# Nanobody contacts on a Cupriavidus HPr family protein

An arginine stood out on one helix of the target, an HPr family phosphocarrier protein from Cupriavidus, with valines and an alanine forming a nonpolar surface beside it. All structures and binding outcomes here were computed predictions, not measurements.

Target sequence: MSSPHGLQGRRATRLTTTASQFECSIQLSSNDCAADAKNVSEVMRLSARAGLRLRIQASGADESVALRVICALLTD

Starting nanobody (VHH): QLQLVESGGGLVQAGGSLRLSCTASGSLGDAGWFRQGPGKEREFVAYIRSSDGRTYYADSVKGRFTISRDNAKNTLYLQMNSLKSEDTAVYYCAAEDRETKMLDVWGKGTRVTVSS

Backbone model:
């Protein structure tokens, strides 16, 4: 089970572990599907749906740093 | 446009130390370090928030690596102590570019090799 976005297995775990280091809430979305970036099951379900775009939304005290770091991981 | 140049990489024995530098052509906003080891995906290393200087570290480097900056020199540093073979990677700095929205400007990288 692979996705064009590459959010399988270890990539999903790496993303959620990294996202969990931030205080802010972080949401990933594609079309009409959304996932809490800190929840590996939700991230893997989003990855299983092939999407053309992935949006990242963060809200909280450290939102700007979180967005930059998560974006960097996703464009890898 | 903001330009970033990394330096300070090299060959070092396990347990040793290196200090990486990233010199910017202009003032730095939020900035940090990423790395990509042989055959691995890029990973987060450290980040510093410009508004208050708060630092963030990947669990794998906490206690061994320290990020800092010198605003007068537009330079970002990564002090790497107690190096291990798994720290072998190309290290990239990235910094906020106010004209591009989502991603920062990236340097070309500096190679760090840790031998046993």
């Amino acid at each position: 089970m692979s996705s064009p976005h590459g959010l399988q297995g270890r990539r999903a775990t790496r993303l959620t572990t990294t996202a969990s280091q931030f205080e802010c809430s972080i949401q990933l979305s594609s079309n009409d599907c959304a996932a809490d970036a800190k929840n590996v099951s939700e991230v893997m379900r989003l990855s299983a749906r092939a999407g053309l775009r992935l949006r990242i939304q963060a809200s909280g005290a450290d939102e700007s740093v979180a967005l930059r770091v998560i974006c960097a991981l996703l464009t890898d | 446009q903001l330009q970033l140049v990394e330096s300070g990489g090299g060959l070092v024995q396990a347990g040793g130390s290196l200090r990486l530098s990233c010199t910017a052509s202009g003032s730095l906003g939020d900035a940090g370090w990423f790395r990509q080891g042989p055959g691995k995906e890029r990973e987060f290393v450290a980040y510093i928030r410009s508004s208050d200087g708060r630092t963030y570290y990947a669990d794998s480097v906490k206690g061994r690596f320290t990020i800092s900056r010198d605003n007068a020199k537009n330079t970002l540093y990564l002090q790497m102590n107690s190096l291990k073979s798994e720290d072998t990677a190309v290290y990239y700095c990235a910094a906020e570019d106010r004209e591009t929205k989502m991603l920062d400007v990236w340097g070309k990288g500096t190679r760090v090799t840790v031998s046993s």

Residues were numbered sequentially along each chain, not by an antibody scheme. The arginine, target Arg68, initially formed salt bridges with binder Asp30, Glu96 and Asp104. Each round changed the template, meaning the best design up to that point, and changes were carried forward only where stated.

## The helix face and its edges

Round 1 combined Tyr47→Asn, Tyr56→Ile and Leu103→Phe, and predicted affinity fell sharply. Binder Tyr47 had covered target Val65, Arg68 and Val69, Tyr56 had rested on target Phe22, Asp62 and Val65, and Leu103 had lacked a steady partner. The variant could not be placed reliably. Losing both tyrosine rings may have removed too much packing, but no change was isolated.

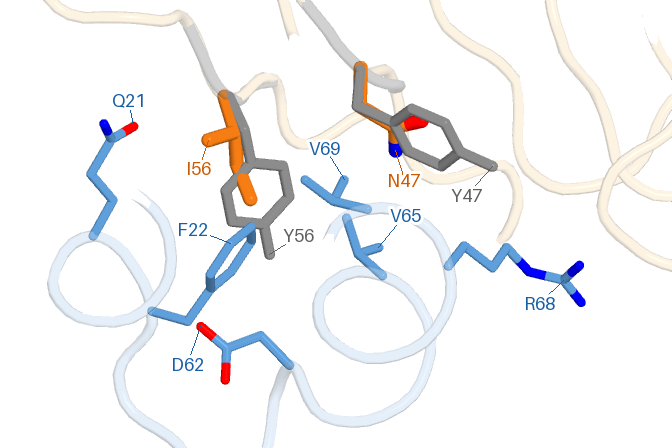
Tyr56→Ile and Tyr47→Asn laid onto the template's pose near target Phe22, Val65, Arg68 and Val69, with old side chains gray, new ones orange and target residues blue. These views use one predicted model apiece and draw its polar contacts as dashes; only those that persist from model to model count as bonds in the text.

Round 2, Tyr47→Trp with Met102→Tyr, underperformed in silico and gave no dependable pose. Binder Met102 had made no regular contact, so one plausible cause was that tryptophan's larger ring fitted poorly where tyrosine had lain across the target helix.

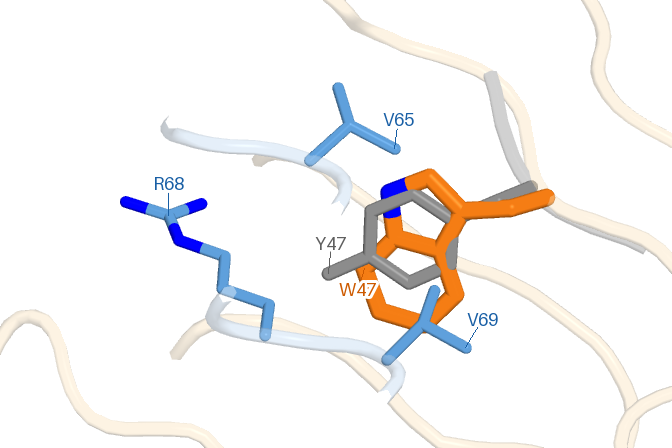
Tyr47→Trp beside target Val65, Arg68 and Val69.

In round 3, Arg49→Lys left predicted binding about the same. Arginine's hydrogen bond to the backbone of target Ala61 gave way to one from lysine to target Ser64, and both side chains lay against target Val65. This looked like an even trade, although binder Asp59 also reached target Gln21.

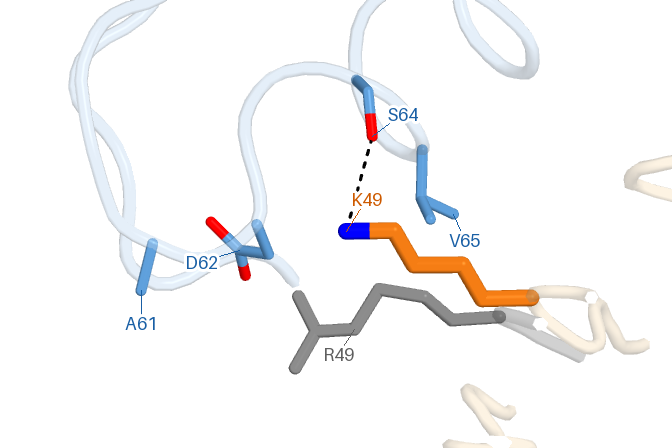
Arg49→Lys with target Ala61, Asp62, Ser64 and Val65.

Leu103→Trp, in round 4, was neither favored nor disfavored by the calculation. The large ring reached target Met1, Arg68 and Cys71, where leucine had held no lasting contact, but the added surface brought no evident benefit.

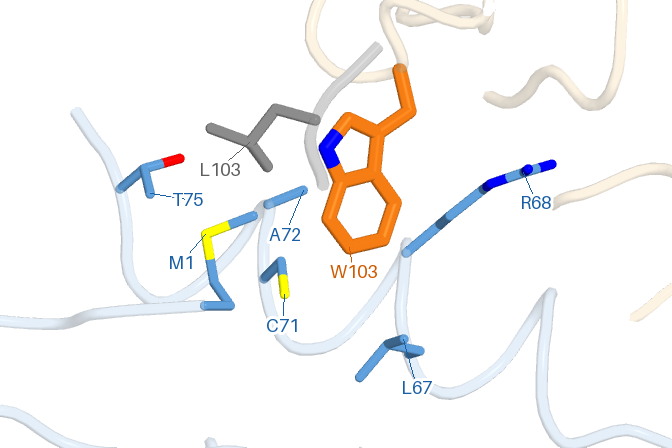
Leu103→Trp near target Met1, Arg68, Cys71 and Ala72.

Round 5 introduced Arg54→Lys, Tyr56→Lys and Leu103→Gln, which were predicted to impair binding. Binder Arg54 had formed a salt bridge with target Glu23. A lysine at 56 may have suited target Phe22 and Val65 poorly, though the pose was too uncertain to confirm this.

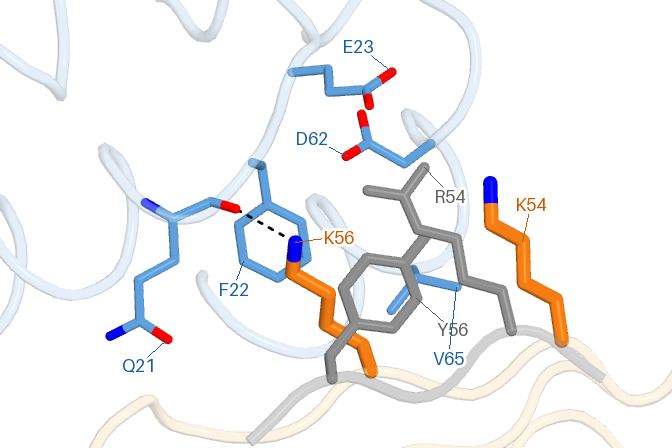
Tyr56→Lys and Arg54→Lys near target Phe22, Glu23, Asp62 and Val65.

The calculation disfavored round 6, made up of Asp30→Tyr, Tyr47→Asn and Asp104→Phe. Both aspartates had paired with target Arg68, and binder Asp30 had also hydrogen-bonded to target Ser64. No clear pose emerged, so the cost of removing those charges could not be separated from that of shrinking residue 47.

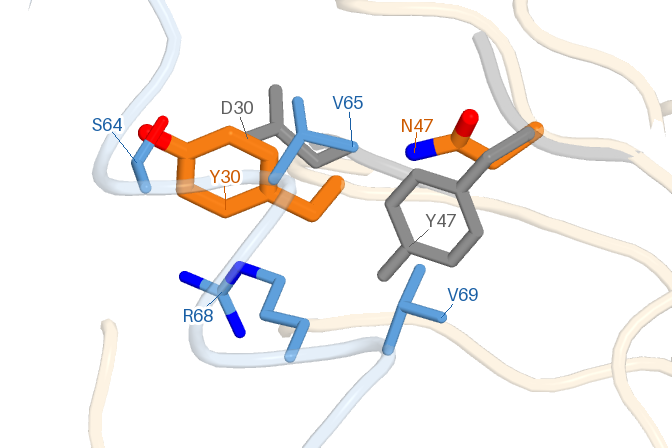
Asp30→Tyr and Tyr47→Asn laid onto the template's pose, with target Ser64, Val65, Arg68 and Val69.

With Asp30→Leu, Arg49→Val and Leu103→Phe in round 7, predicted affinity dropped steeply. Nonpolar side chains at 30 and 49 could not reproduce the polar bonds to target Ala61, Ser64 and Arg68. Without a trustworthy placement, however, the responsible change remained unknown.

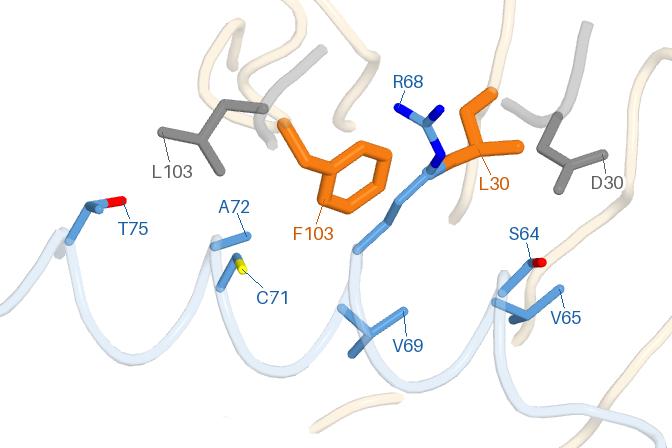
Asp30→Leu and Leu103→Phe near target Ser64, Arg68, Cys71 and Ala72.

Round 8 paired Arg49→Leu with Met102→Leu, outperformed in silico and became the template. Binder Leu49 gave up the bond to target Ala61 and only grazed Val65, while binder Leu102 had no consistent partner. Elsewhere, binder Phe34 gained packing on target Leu73, binder Phe44 met target Phe22, and binder Gly39 made a backbone hydrogen bond with target Arg10. Binder Arg54 lost its salt bridge, and Tyr56 left target Phe22. The gain may have come from this wider resettling, since the leucines' own contacts did not explain it.

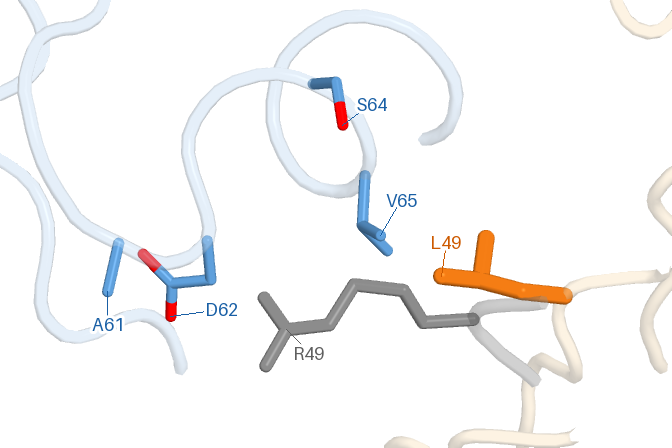
Arg49→Leu with target Ala61, Asp62, Ser64 and Val65.

Tyr47→His, Tyr56→Arg and Glu96→Ala were strongly disfavored by the calculation in round 9. In the new template, binder Tyr47 had touched target Val65 and hydrogen-bonded to Arg68, binder Tyr56 had covered target Asp62 and Val65, and binder Glu96 had kept its salt bridge. Disturbing all of these together may explain why the variant had no settled pose.

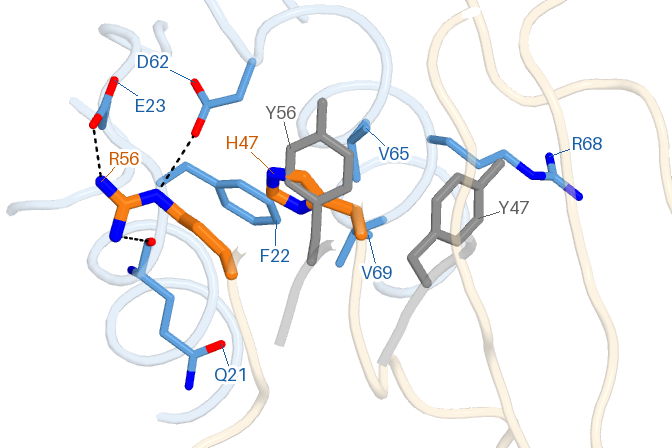
Tyr47→His and Tyr56→Arg near target Phe22, Asp62, Val65 and Arg68.

Round 10 tried Tyr47→Met, Leu49→Pro and Glu96→Tyr, and underperformed badly in silico. Its placement was unreliable. Methionine lacked the ring and hydroxyl that tyrosine had presented to the helix, and proline may have strained the binder's backbone.

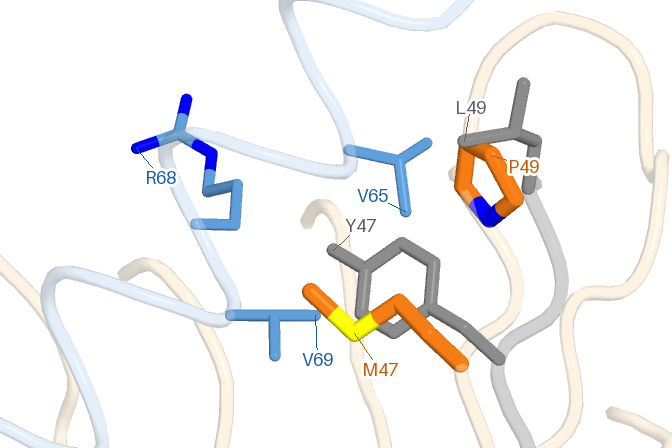
Tyr47→Met and Leu49→Pro beside target Val65, Arg68 and Val69.

## The CDR3 loop and the surroundings of target Arg68

In round 11, Leu102→Glu in the binder's third variable loop (CDR3) lowered predicted affinity. Neither side chain held steadily to the target, so the effect was probably indirect. Binder Gly39 lost its bond to target Arg10, and binder Phe44 moved from target Phe22 to Thr18, undoing part of round 8's rearrangement.

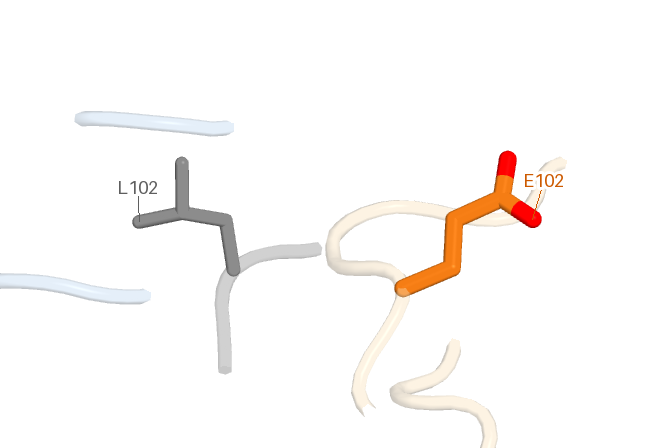
Leu102→Glu with the template laid onto the new pose and no target residue close enough to draw.

Round 12 made the single change Tyr47→Arg, which was predicted to impair binding severely. No credible pose remained. A flexible, positive side chain was probably a poor substitute for a ring next to target Val65, and it may have repelled target Arg68.

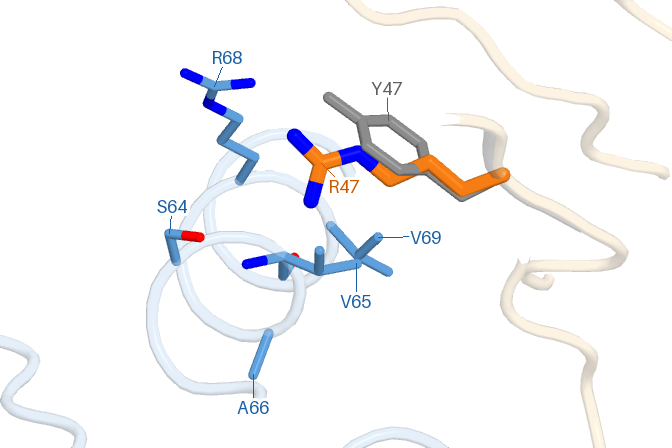
Tyr47→Arg laid onto the template's pose, with target Val65, Arg68 and Val69.

Lys101→Gln and Leu103→Gln underperformed in silico in round 13. In this template, binder Lys101 had brushed target Arg68, and binder Leu103 had rested on target Ala72. Neither glutamine kept a stable contact, and binder Gly39 and Phe44 shifted as in round 11.

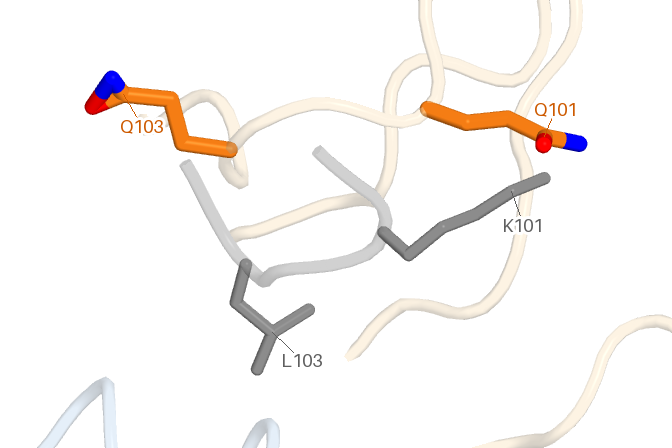
Leu103→Gln and Lys101→Gln with the template laid onto the new pose and no target residue in drawing range.

Round 14 combined Lys101→Glu with Leu103→Gln, and predicted affinity fell. Both positions again disengaged, and the bond to target Arg10 disappeared. The shared change suggested that losing leucine's nonpolar contact mattered, although neither round isolated it.

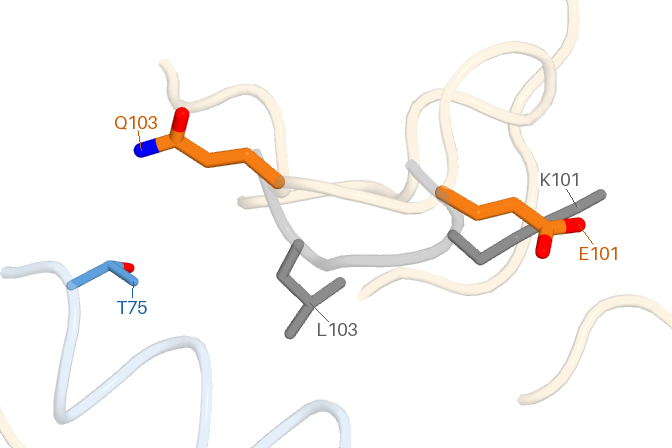
Leu103→Gln and Lys101→Glu near target Thr75, with the template laid onto the new pose.

Glu96→Met, in round 15, was predicted to improve binding and was carried forward. Methionine replaced the salt bridge to target Arg68 with packing against the same residue, and binder Leu102 came to rest on target Cys71. Arginine has a hydrocarbon stem as well as a charged tip, and here a flexible nonpolar neighbor apparently suited it better than an acid, which is costly to remove from water.

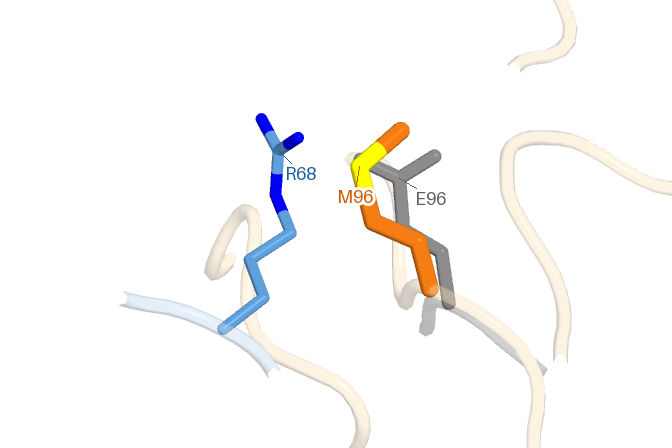
Glu96→Met beside target Arg68.

Round 16 tested Leu103→Gln alone, and the calculation strongly disfavored it. Leucine had by now lain against target Arg68 and Ala72, whereas glutamine held neither. Farther off, binder Glu41 lost its salt bridge to target Arg10 and its packing on Arg14, and binder Tyr47 lost its hydrogen bond to target Arg68. Nonpolar packing at 103 thus seemed to help seat the wider interface.

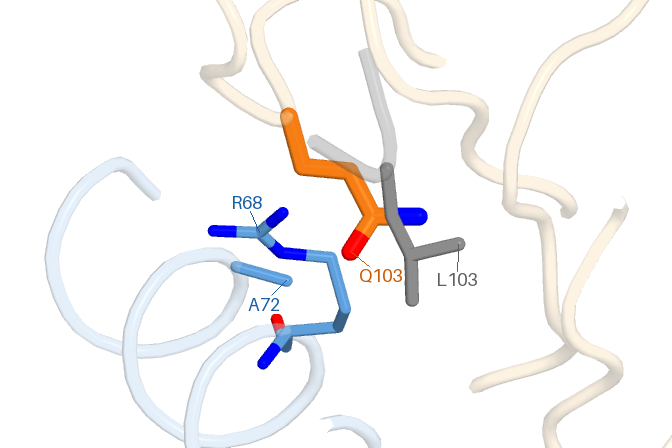
Leu103→Gln with target Arg68 and Ala72.

Glu99→Arg and Leu102→Glu caused a large fall in predicted affinity in round 17. Position 99 had no persistent contact before or after, but Glu102 abandoned target Cys71. Target Arg68 also lost hydrogen bonds with binder Tyr47 and Lys101 and packing from binder Leu103. A charge at 102 may have unseated the loop, consistent with round 11, though Arg99 could have contributed.

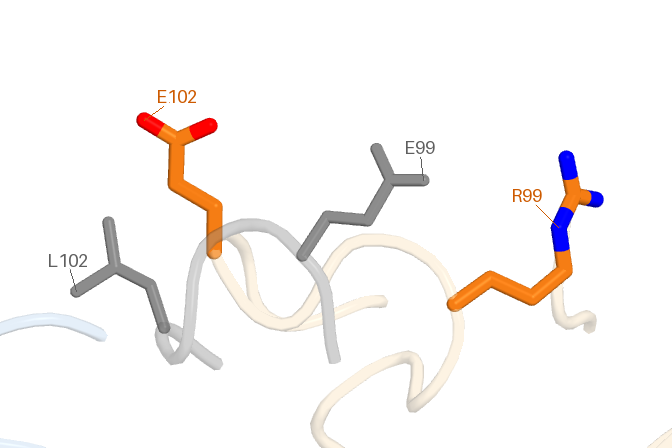
Leu102→Glu and Glu99→Arg with the template laid onto the new pose and no target residue near enough to show.

## The surface from target Phe22 to Val69

Round 18 brought together Gly29→Leu, Tyr56→Asn and Lys101→Arg, and the calculation favored the set, which entered the template. Binder Asn56 kept the contact with target Val65 and exchanged target Asp62 for Phe22. Binder Arg101 retained a backbone hydrogen bond with target Arg68 despite their like charges, while binder Leu29 found no steady partner. Binder Glu41 moved away from the similarly charged target Asp76, a possible benefit, but binder Tyr47 lost its hydrogen bond and Trp106 left target Ala72. The contacts did not single out a cause.

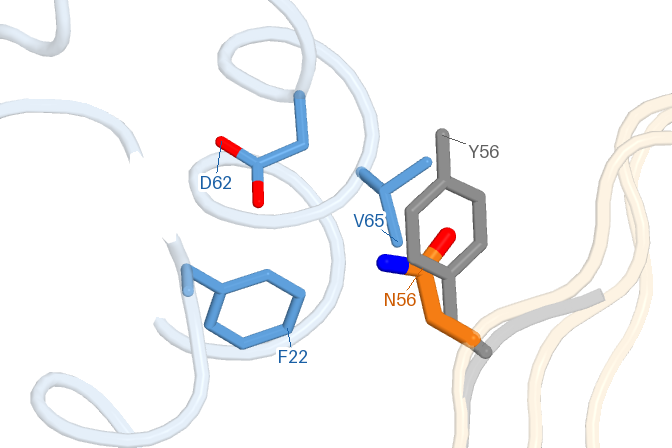
Tyr56→Asn near target Phe22, Asp62 and Val65.

In round 19, Tyr47→Glu with Leu102→Phe underperformed greatly in silico. Tyrosine had spanned target Val65, Arg68 and Val69, and leucine had touched target Cys71. The variant's position could not be established, but an acid facing the valines was a plausible liability, as was extra bulk at 102.

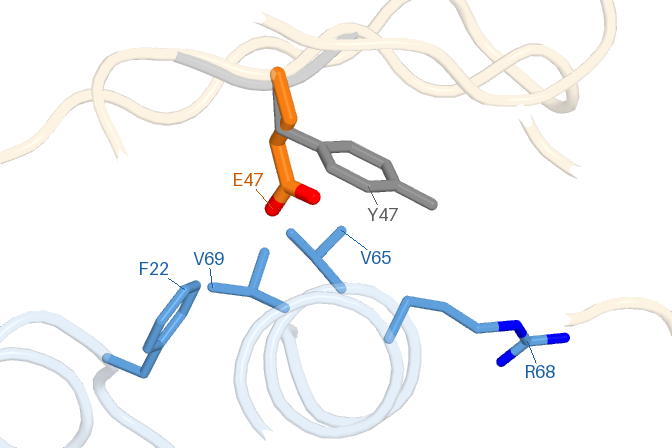
Tyr47→Glu laid onto the template's pose, with target Phe22, Val65, Arg68 and Val69.

## The whole interface

The best design came from round 18 and far outperformed the start in silico. It carried Gly29→Leu, Arg49→Leu, Tyr56→Asn, Glu96→Met, Lys101→Arg and Met102→Leu, and its interface was predicted with confidence.

Final nanobody: QLQLVESGGGLVQAGGSLRLSCTASGSLLDAGWFRQGPGKEREFVAYILSSDGRTNYADSVKGRFTISRDNAKNTLYLQMNSLKSEDTAVYYCAAMDRETRLLDVWGKGTRVTVSS

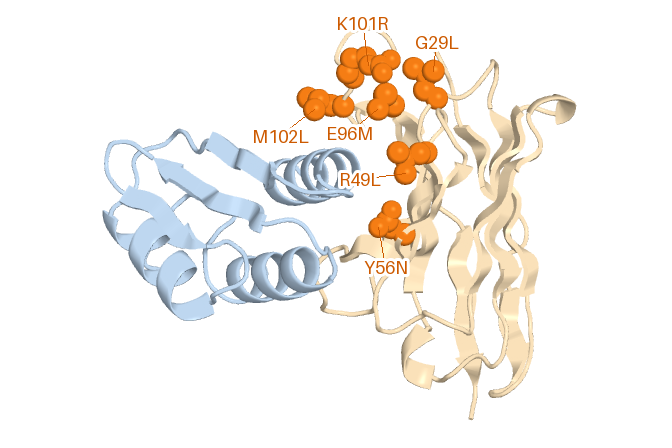
The final complex, with the target pale blue, the binder pale orange and side chains that differ from the start as orange spheres.

The predictions favored nonpolar packing around target Arg68 and along its helix, supplied by binder Tyr47, Met96, Leu102 and Leu103. Binder Phe34 and Phe44 extended that cover over target Val69, Leu73 and Phe22, while binder Glu41 paired with target Arg10 and Arg11, although these binder positions were never varied. Leucine at 49, asparagine at 56 and arginine at 101 appeared in favored combinations, so their individual value remained unresolved.

The calculation disfavored glutamate at binder position 102 and glutamine at 103, and tryptophan at 103 added nothing to the starting design. Every variant that replaced binder Tyr47 was also disfavored, though only arginine was tested alone. Overall, the predictions favored keeping that tyrosine across the target's valines, with leucines against target Cys71 and Ala72 and a methionine, in place of the acid at 96, against target Arg68.